# A minibinder helix against a VanZ family protein

The starting design was a 70-residue minibinder that laid its first helix along a largely helical surface of its target, a VanZ family protein.

Target sequence: MLDSSKTRWLYYWLPPFLWMAMIFYFSTDNFSGENTGSYVEMILKLFYPSAGRELIDWIHFLIRKGAHFTEYAILGTLYYRAFRGDSASRWDTGWAVYSLVGVAVYAVLDEFHQTFTSHRVGSIYDSMIDFSGALSAMIVIRALSYKNSRSD

Starting binder: SKLEDELEDVLFDKFVVAYFKALLAMEEKQFGGDSEIFDYMRKMYDSMEEALDPAEAEVVKKIAEEEANQ

The predicted pose of the binder on its target:
């Protein structure tokens, strides 16, 4: 693998851009709650055949919100990795802030895009869940950096 | 400076707690009611805030003392 500055830049920045493209792709109507709900019902009724509609809908809602949380936790982690780069330091609050700003901007744009391409209006709650994923990722990264710094 | 880095970390933690308190309030408004889990989580966040306020004040005091001694 080449060690040029272009190769190092792509090593850090290609993953978050690819991940953003994947989030954008999966925000289409083909992957809407209606399209995925039948799979949740099928799987849940395999383990609990008497499952009512309310339980199915609630579990589907939780899975969907968990997927959004995870998508943005990964995005935040990829941003942090890119901002940190080759630095010897494992933690810097500035990199976390830049990562969180990047996630916040993308989450708002994603909700705005969904307003134009879907039948649902964007929700501030959804943006807050997305951001909470990235925020949780920053907490984990900092915790791991302190563990490694102690060299226990 | 190391004290300024410490202040940044405390301020970051205060933001984290404030953010999750706001999210909890929205979740309670949308899904809650008399749920005990929202009360427990709110008490947990309040306790974290109570610990962070004096931590911030101590770091600010140390910064002011360092500047006064220069």
């Amino acid at each position: 693998m080449l060690d040029s500055s272009k190769t190092r830049w792509l090593y850090y920045w290609l993953p978050p851009f690819l991940w953003m493209a994947m989030i954008f792709y999966f925000s289409t109507d083909n992957f809407s709650g209606e399209n995925t709900g039948s799979y949740v019902e099928m799987i849940l009724k395999l383990f609990y055949p008497s499952a009512g509609r309310e339980l199915i809908d609630w579990i589907h809602f939780l899975i969907r919100k968990g997927a959004h949380f995870t998508e943005y936790a990964i995005l935040g982690t990829l941003y942090y990795r890119a901002f940190r780069g080759d630095s010897a330091s494992r933690w810097d609050t500035g990199w976390a802030v830049y990562s969180l700003v990047g996630v916040a901007v993308y989450a708002v744009l994603d909700e705005f895009h969904q307003t134009f391409t879907s039948h649902r209006v964007g929700s501030i709650y959804d943006s807050m869940i997305d951001f909470s994923g990235a925020l949780s990722a920053m907490i984990v990264i900092r915790a791991l950096s302190y563990k490694n710094s102690r060299s226990d | 400076s190391k004290l300024e880095d410490e202040l940044e970390d405390v301020l970051f933690d205060k933001f984290v707690v404030a953010y999750f308190k706001a999210l909890l309030a929205m979740e309670e408004k949308q899904f809650g009611g008399d749920s005990e889990i929202f009360d427990y989580m709110r008490k947990m966040y309040d306790s974290m805030e109570e610990a962070l306020d004096p931590a911030e004040a101590e770091v600010v005091k140390k910064i002011a003392e360092e500047e006064a001694n220069q």

Near the binder's N-terminus, D9 and D13 made polar contacts, while F12 sat against target T93, A96 and L100. In the middle, binder F15, V16, Y19 and F20 gathered around target L135. Farther along, binder L23, M26 and E27 met target Y125, and binder F31 reached target W58 and F61.

All structures and effects on binding described here were computed, not measured. Every mutation was made in the binder.

## The middle and N-terminal end of the helix

The first variant, V16S, was predicted to be helpful and became the running best. Valine had touched target L135 and I139, whereas the smaller serine kept only L135. Binder F12 gained a contact with that same leucine, so trimming position 16 may have let a neighbouring ring settle more closely.

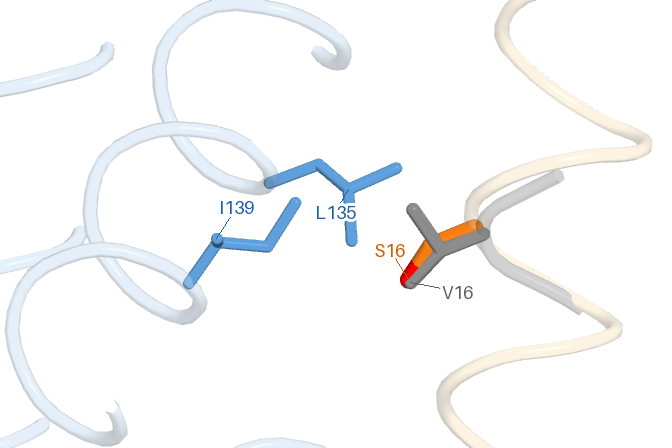
V16S beside target L135 and I139, with the old side chain in gray, the new one in orange and target residues in blue. Here and below, any dashes link polar atoms that lie close in one sampled model; only those that persist from model to model count as bonds in the text.

Predicted binding was weaker with F15I, which was dropped. Phenylalanine had rested against target F131 and L135, but isoleucine made no consistent contact. Hydrophobicity alone was apparently not enough without the ring's reach and flat face.

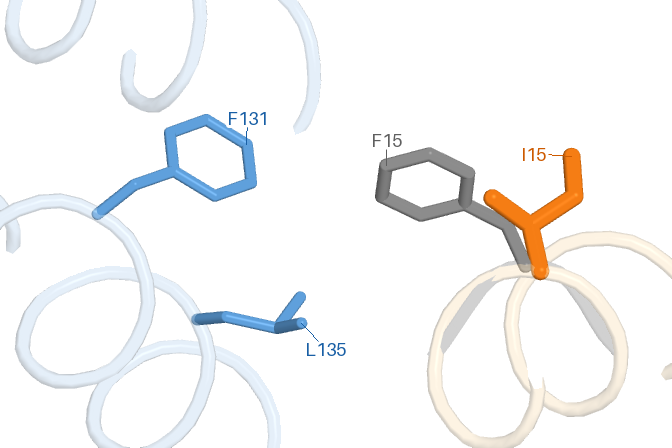
F15I with target F131 and L135.

E8Y was predicted to be harmless, but offered no gain and was not kept. Glutamate and tyrosine both leaned on target T93, suggesting that a ring had little extra to find at this edge of the interface.

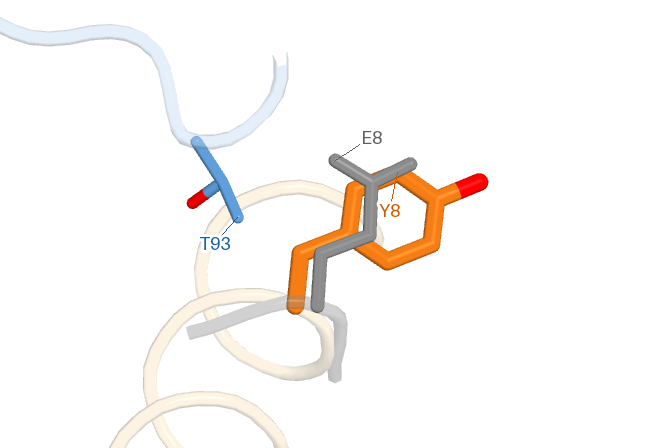
E8Y next to target T93.

## Along the target helix from Y125 to R142

E27R was expected to reduce affinity and was set aside. Glutamate had lain against target Y125 and hydrogen-bonded to it, while arginine only grazed Y125 and I129. Binder L23 also lost its contacts with those two residues, so the cost may have included disturbed packing a turn away.

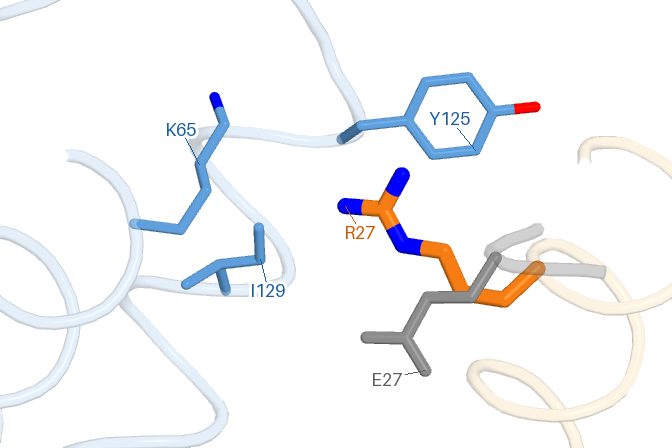
E27R among target K65, Y125 and I129.

F20I was far inferior by the score and was discarded. The phenylalanine had covered target S132 and L135, and with isoleucine the binder could not be placed reliably. That left no new contacts to interpret, though a shorter, branched side chain may have been a poor substitute for the ring.

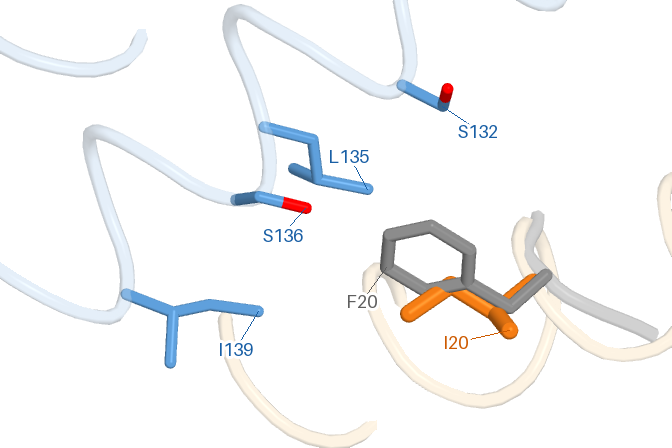
F20I with target S132, L135, S136 and I139.

At the same position, F20D made predicted binding much weaker and was also rejected. Aspartate formed a hydrogen bond to target S132 but gave up the ring's packing there and on L135. The bond probably could not repay the lost surface and the cost of putting a charge near hydrophobic residues.

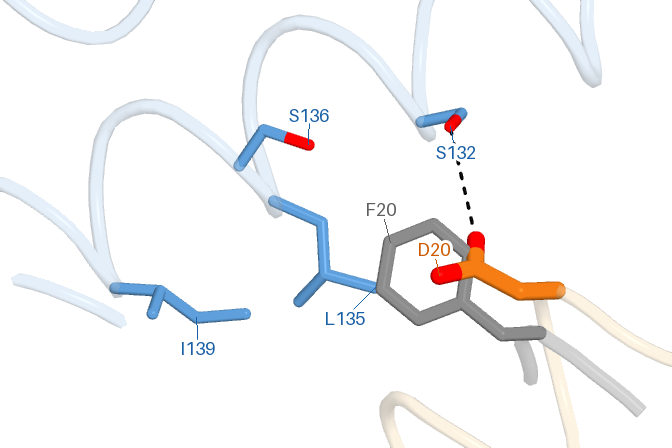
F20D facing target S132, L135, S136 and I139.

D13E left predicted binding about the same, so aspartate stayed. Both acids formed a salt bridge with target R142, and the longer glutamate also lay against it. Nearby contacts shifted both ways, with binder F12 gaining target R142 but losing A96 and L100. The charge pair seemed to tolerate either length.

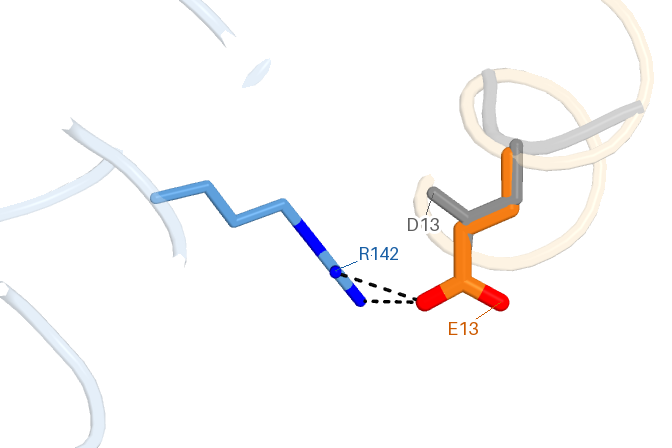
D13E alongside target R142.

F15K was predicted to be very harmful and went no further. The ring's contacts with target F131 and L135 gave way to a complex too uncertain to read. Lysine is flexible and charged, which plausibly made it an even poorer match than isoleucine for this nonpolar patch.

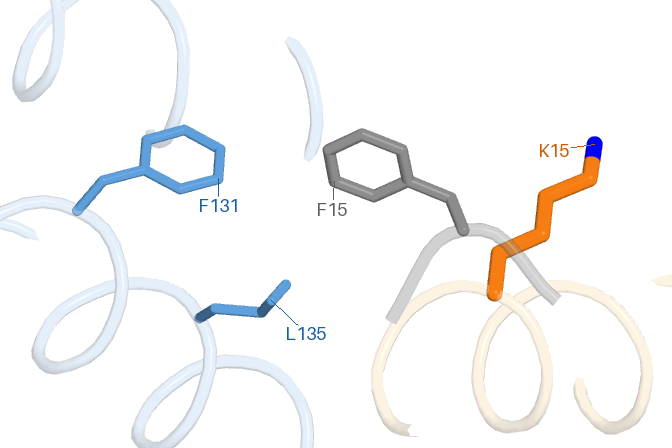
F15K near target F131 and L135.

## The rim near target Y125

By the score, Q30P was inferior to the running best and was dropped. Glutamine had only brushed target Y125, and proline made no lasting contact, so lost contacts explained little. Proline lacks a backbone amide hydrogen and may have distorted the end of the helix.

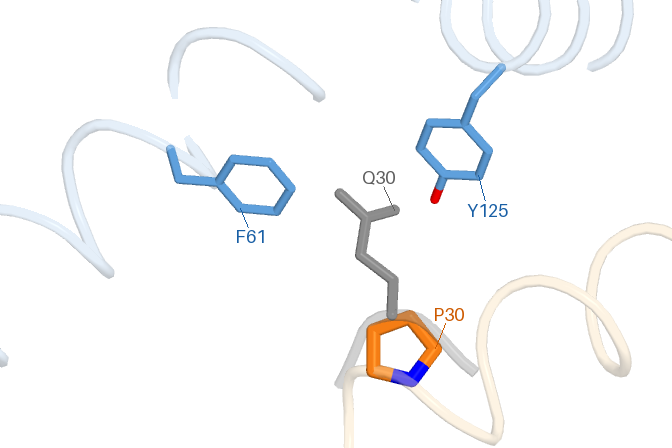
Q30P with target F61 and Y125.

Q30E was predicted to be neutral and was not adopted. Glutamate also lacked a stable target contact, and binder F12 lost its contact with target W91. Since giving up the light touch on Y125 cost nothing evident here, proline's penalty more likely came from the backbone.

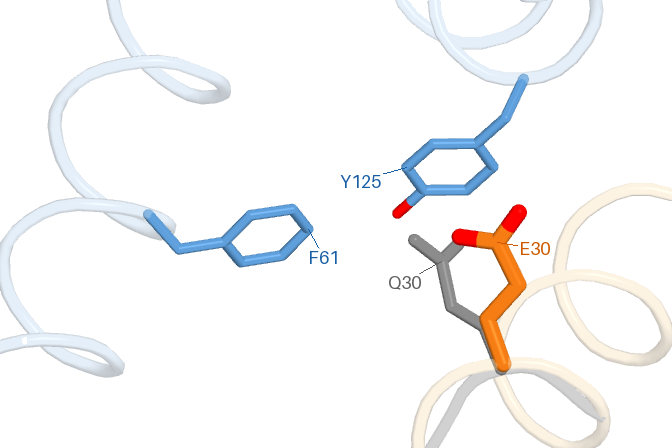
Q30E near target F61 and Y125.

## The patches on either side of the centre

F12Y was expected to reduce affinity sharply, and phenylalanine was retained. Tyrosine still met target W91, T93, A96 and L100 but lost L135, and the distant hydrogen bond between binder E27 and target Y125 disappeared. The added hydroxyl may have fitted poorly in this mostly nonpolar site and shifted the helix.

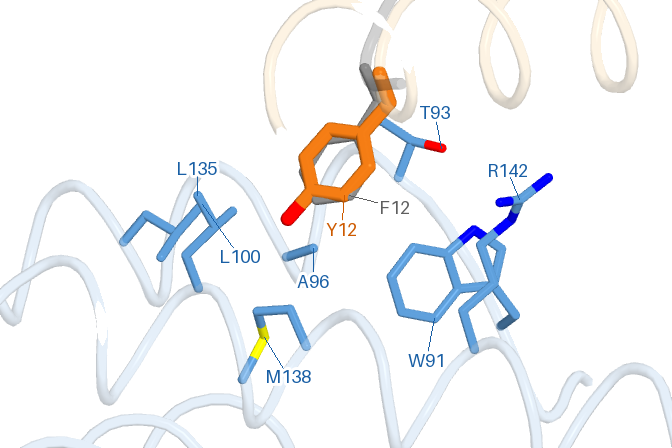
F12Y amid target W91, T93, A96, L100, L135, M138 and R142.

With L23F, predicted binding hardly changed, and leucine stayed. Phenylalanine preserved the contacts with target Y125, M128 and I129 and added S132. There seemed to be room for a larger hydrophobic residue, but no reward for it.

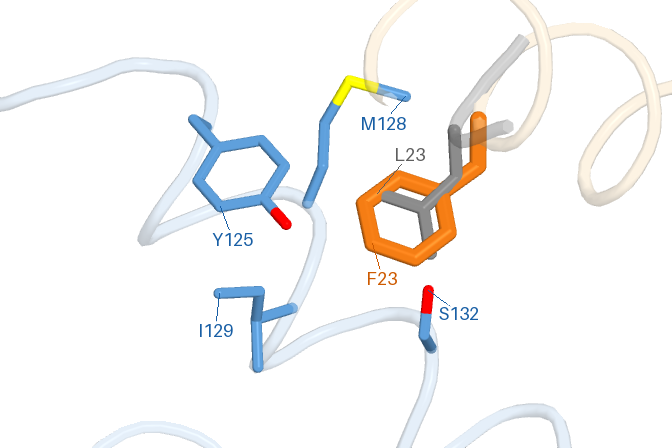
L23F against target Y125, M128, I129 and S132.

E27G weakened predicted binding and was not kept. Glycine lost the hydrogen bond to target Y125 and most of the contact with it, while binder L23 lost target I129. Together with E27R, this suggested that glutamate's hold on Y125 was useful, although glycine may also have loosened the helix.

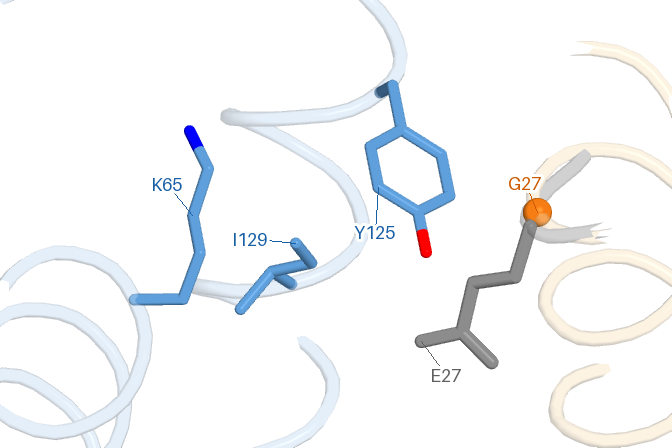
E27G with target K65, Y125 and I129.

## The two ends of the interface

F31M came out about level by the score, leaving the running best unchanged. Phenylalanine had contacted target W58 and F61, while methionine reached only F61. The hydrogen bond from binder E27 to target Y125 was lost too, so that bond alone probably did not explain the results at position 27.

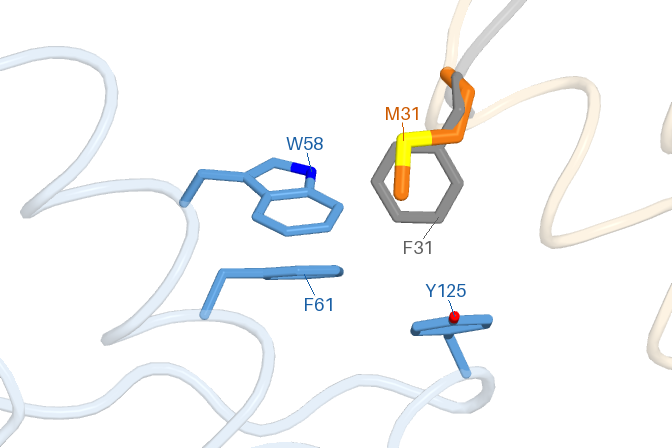
F31M beside target W58, F61 and Y125.

D9G was expected to enhance affinity, and it joined V16S in the running best. Glycine gave up aspartate's hydrogen bond to target T93 and its packing against R142, but kept the backbone hydrogen bond to R142. Meanwhile binder F12 gained target M138 and R142, and binder S16 reached target I139. Although glycine usually destabilizes helices, removing this side chain may have allowed a closer fit.

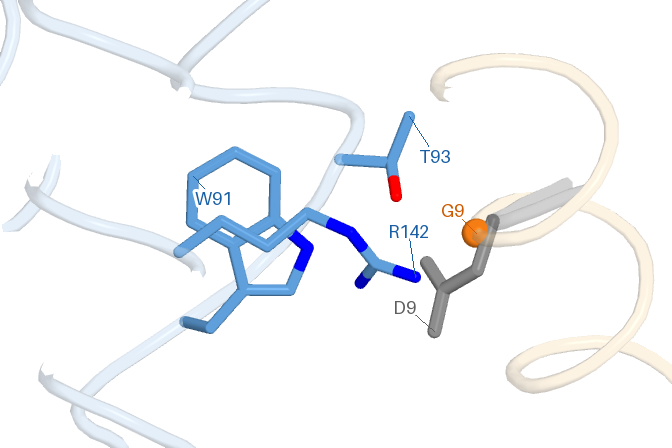
D9G among target W91, T93 and R142.

## The rings around target S132 and L135

F20I, now made with G9 in place, was again predicted to be very harmful and was rejected. Where phenylalanine had sat against target S132 and L135, isoleucine only skimmed those residues, S136 and I139. Binder E8 also lost target T93, and binder F12 lost target R142. A new contact between binder F38 and target F61 did not compensate, supporting the idea that the ring's bulk and shape mattered.

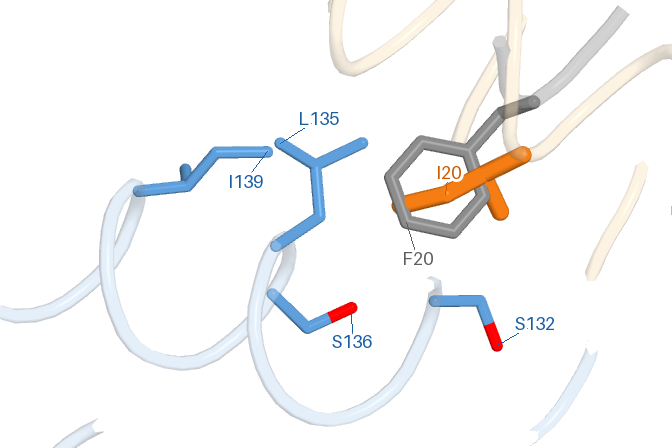
F20I opposite target S132, L135, S136 and I139.

Y19F was predicted to be harmless, though no improvement, so tyrosine remained. Removing the hydroxyl eliminated a hydrogen bond to the backbone of target M128, but the ring still lay against M128, F131, S132 and L135. Packing appeared to matter more here than that bond.

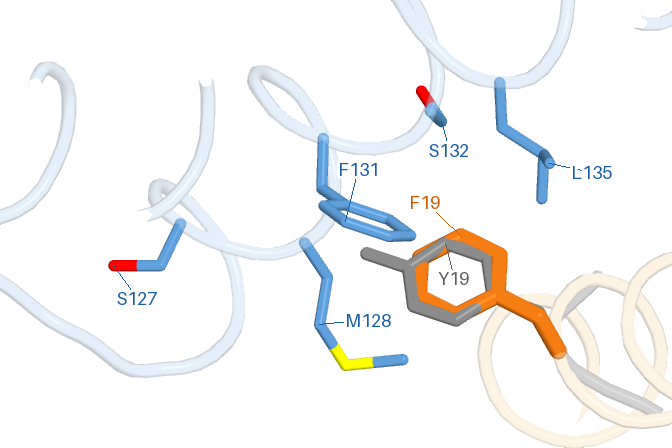
Y19F with target S127, M128, F131, S132 and L135.

## The whole interface

The best design carried D9G+V16S. Its predicted binding was much stronger than that of the starting design, and its interface was modelled with confidence.

Final binder: SKLEDELEGVLFDKFSVAYFKALLAMEEKQFGGDSEIFDYMRKMYDSMEEALDPAEAEVVKKIAEEEANQ

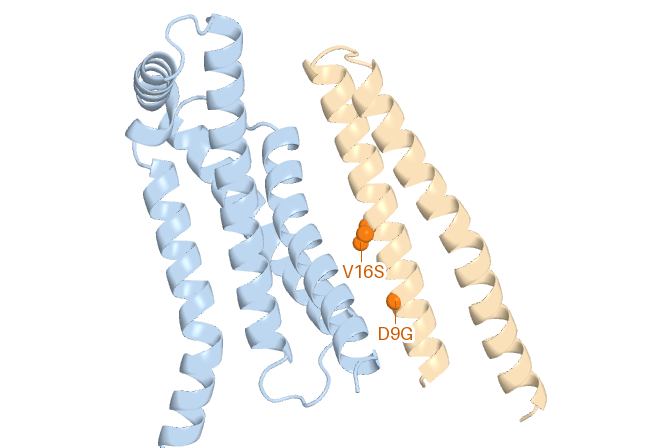
The final complex, with the target in pale blue, the binder in pale orange and the D9G and V16S positions as orange spheres.

Against this target, the predictions favored a helix with phenylalanines at binder positions 12, 15 and 20, all meeting target L135. They also favored small residues alongside those rings, glycine at 9 and serine at 16, and glutamate at 27 facing target Y125. Other binder positions allowed some choice: either acid at 13 opposite target R142, tyrosine or phenylalanine at 19, leucine or phenylalanine at 23, and phenylalanine or methionine at 31.

The changes to avoid, by these predictions, were a hydroxyl on the ring at 12, isoleucine or the tested charged residues at 15 and 20, arginine or glycine at 27, and proline at 30.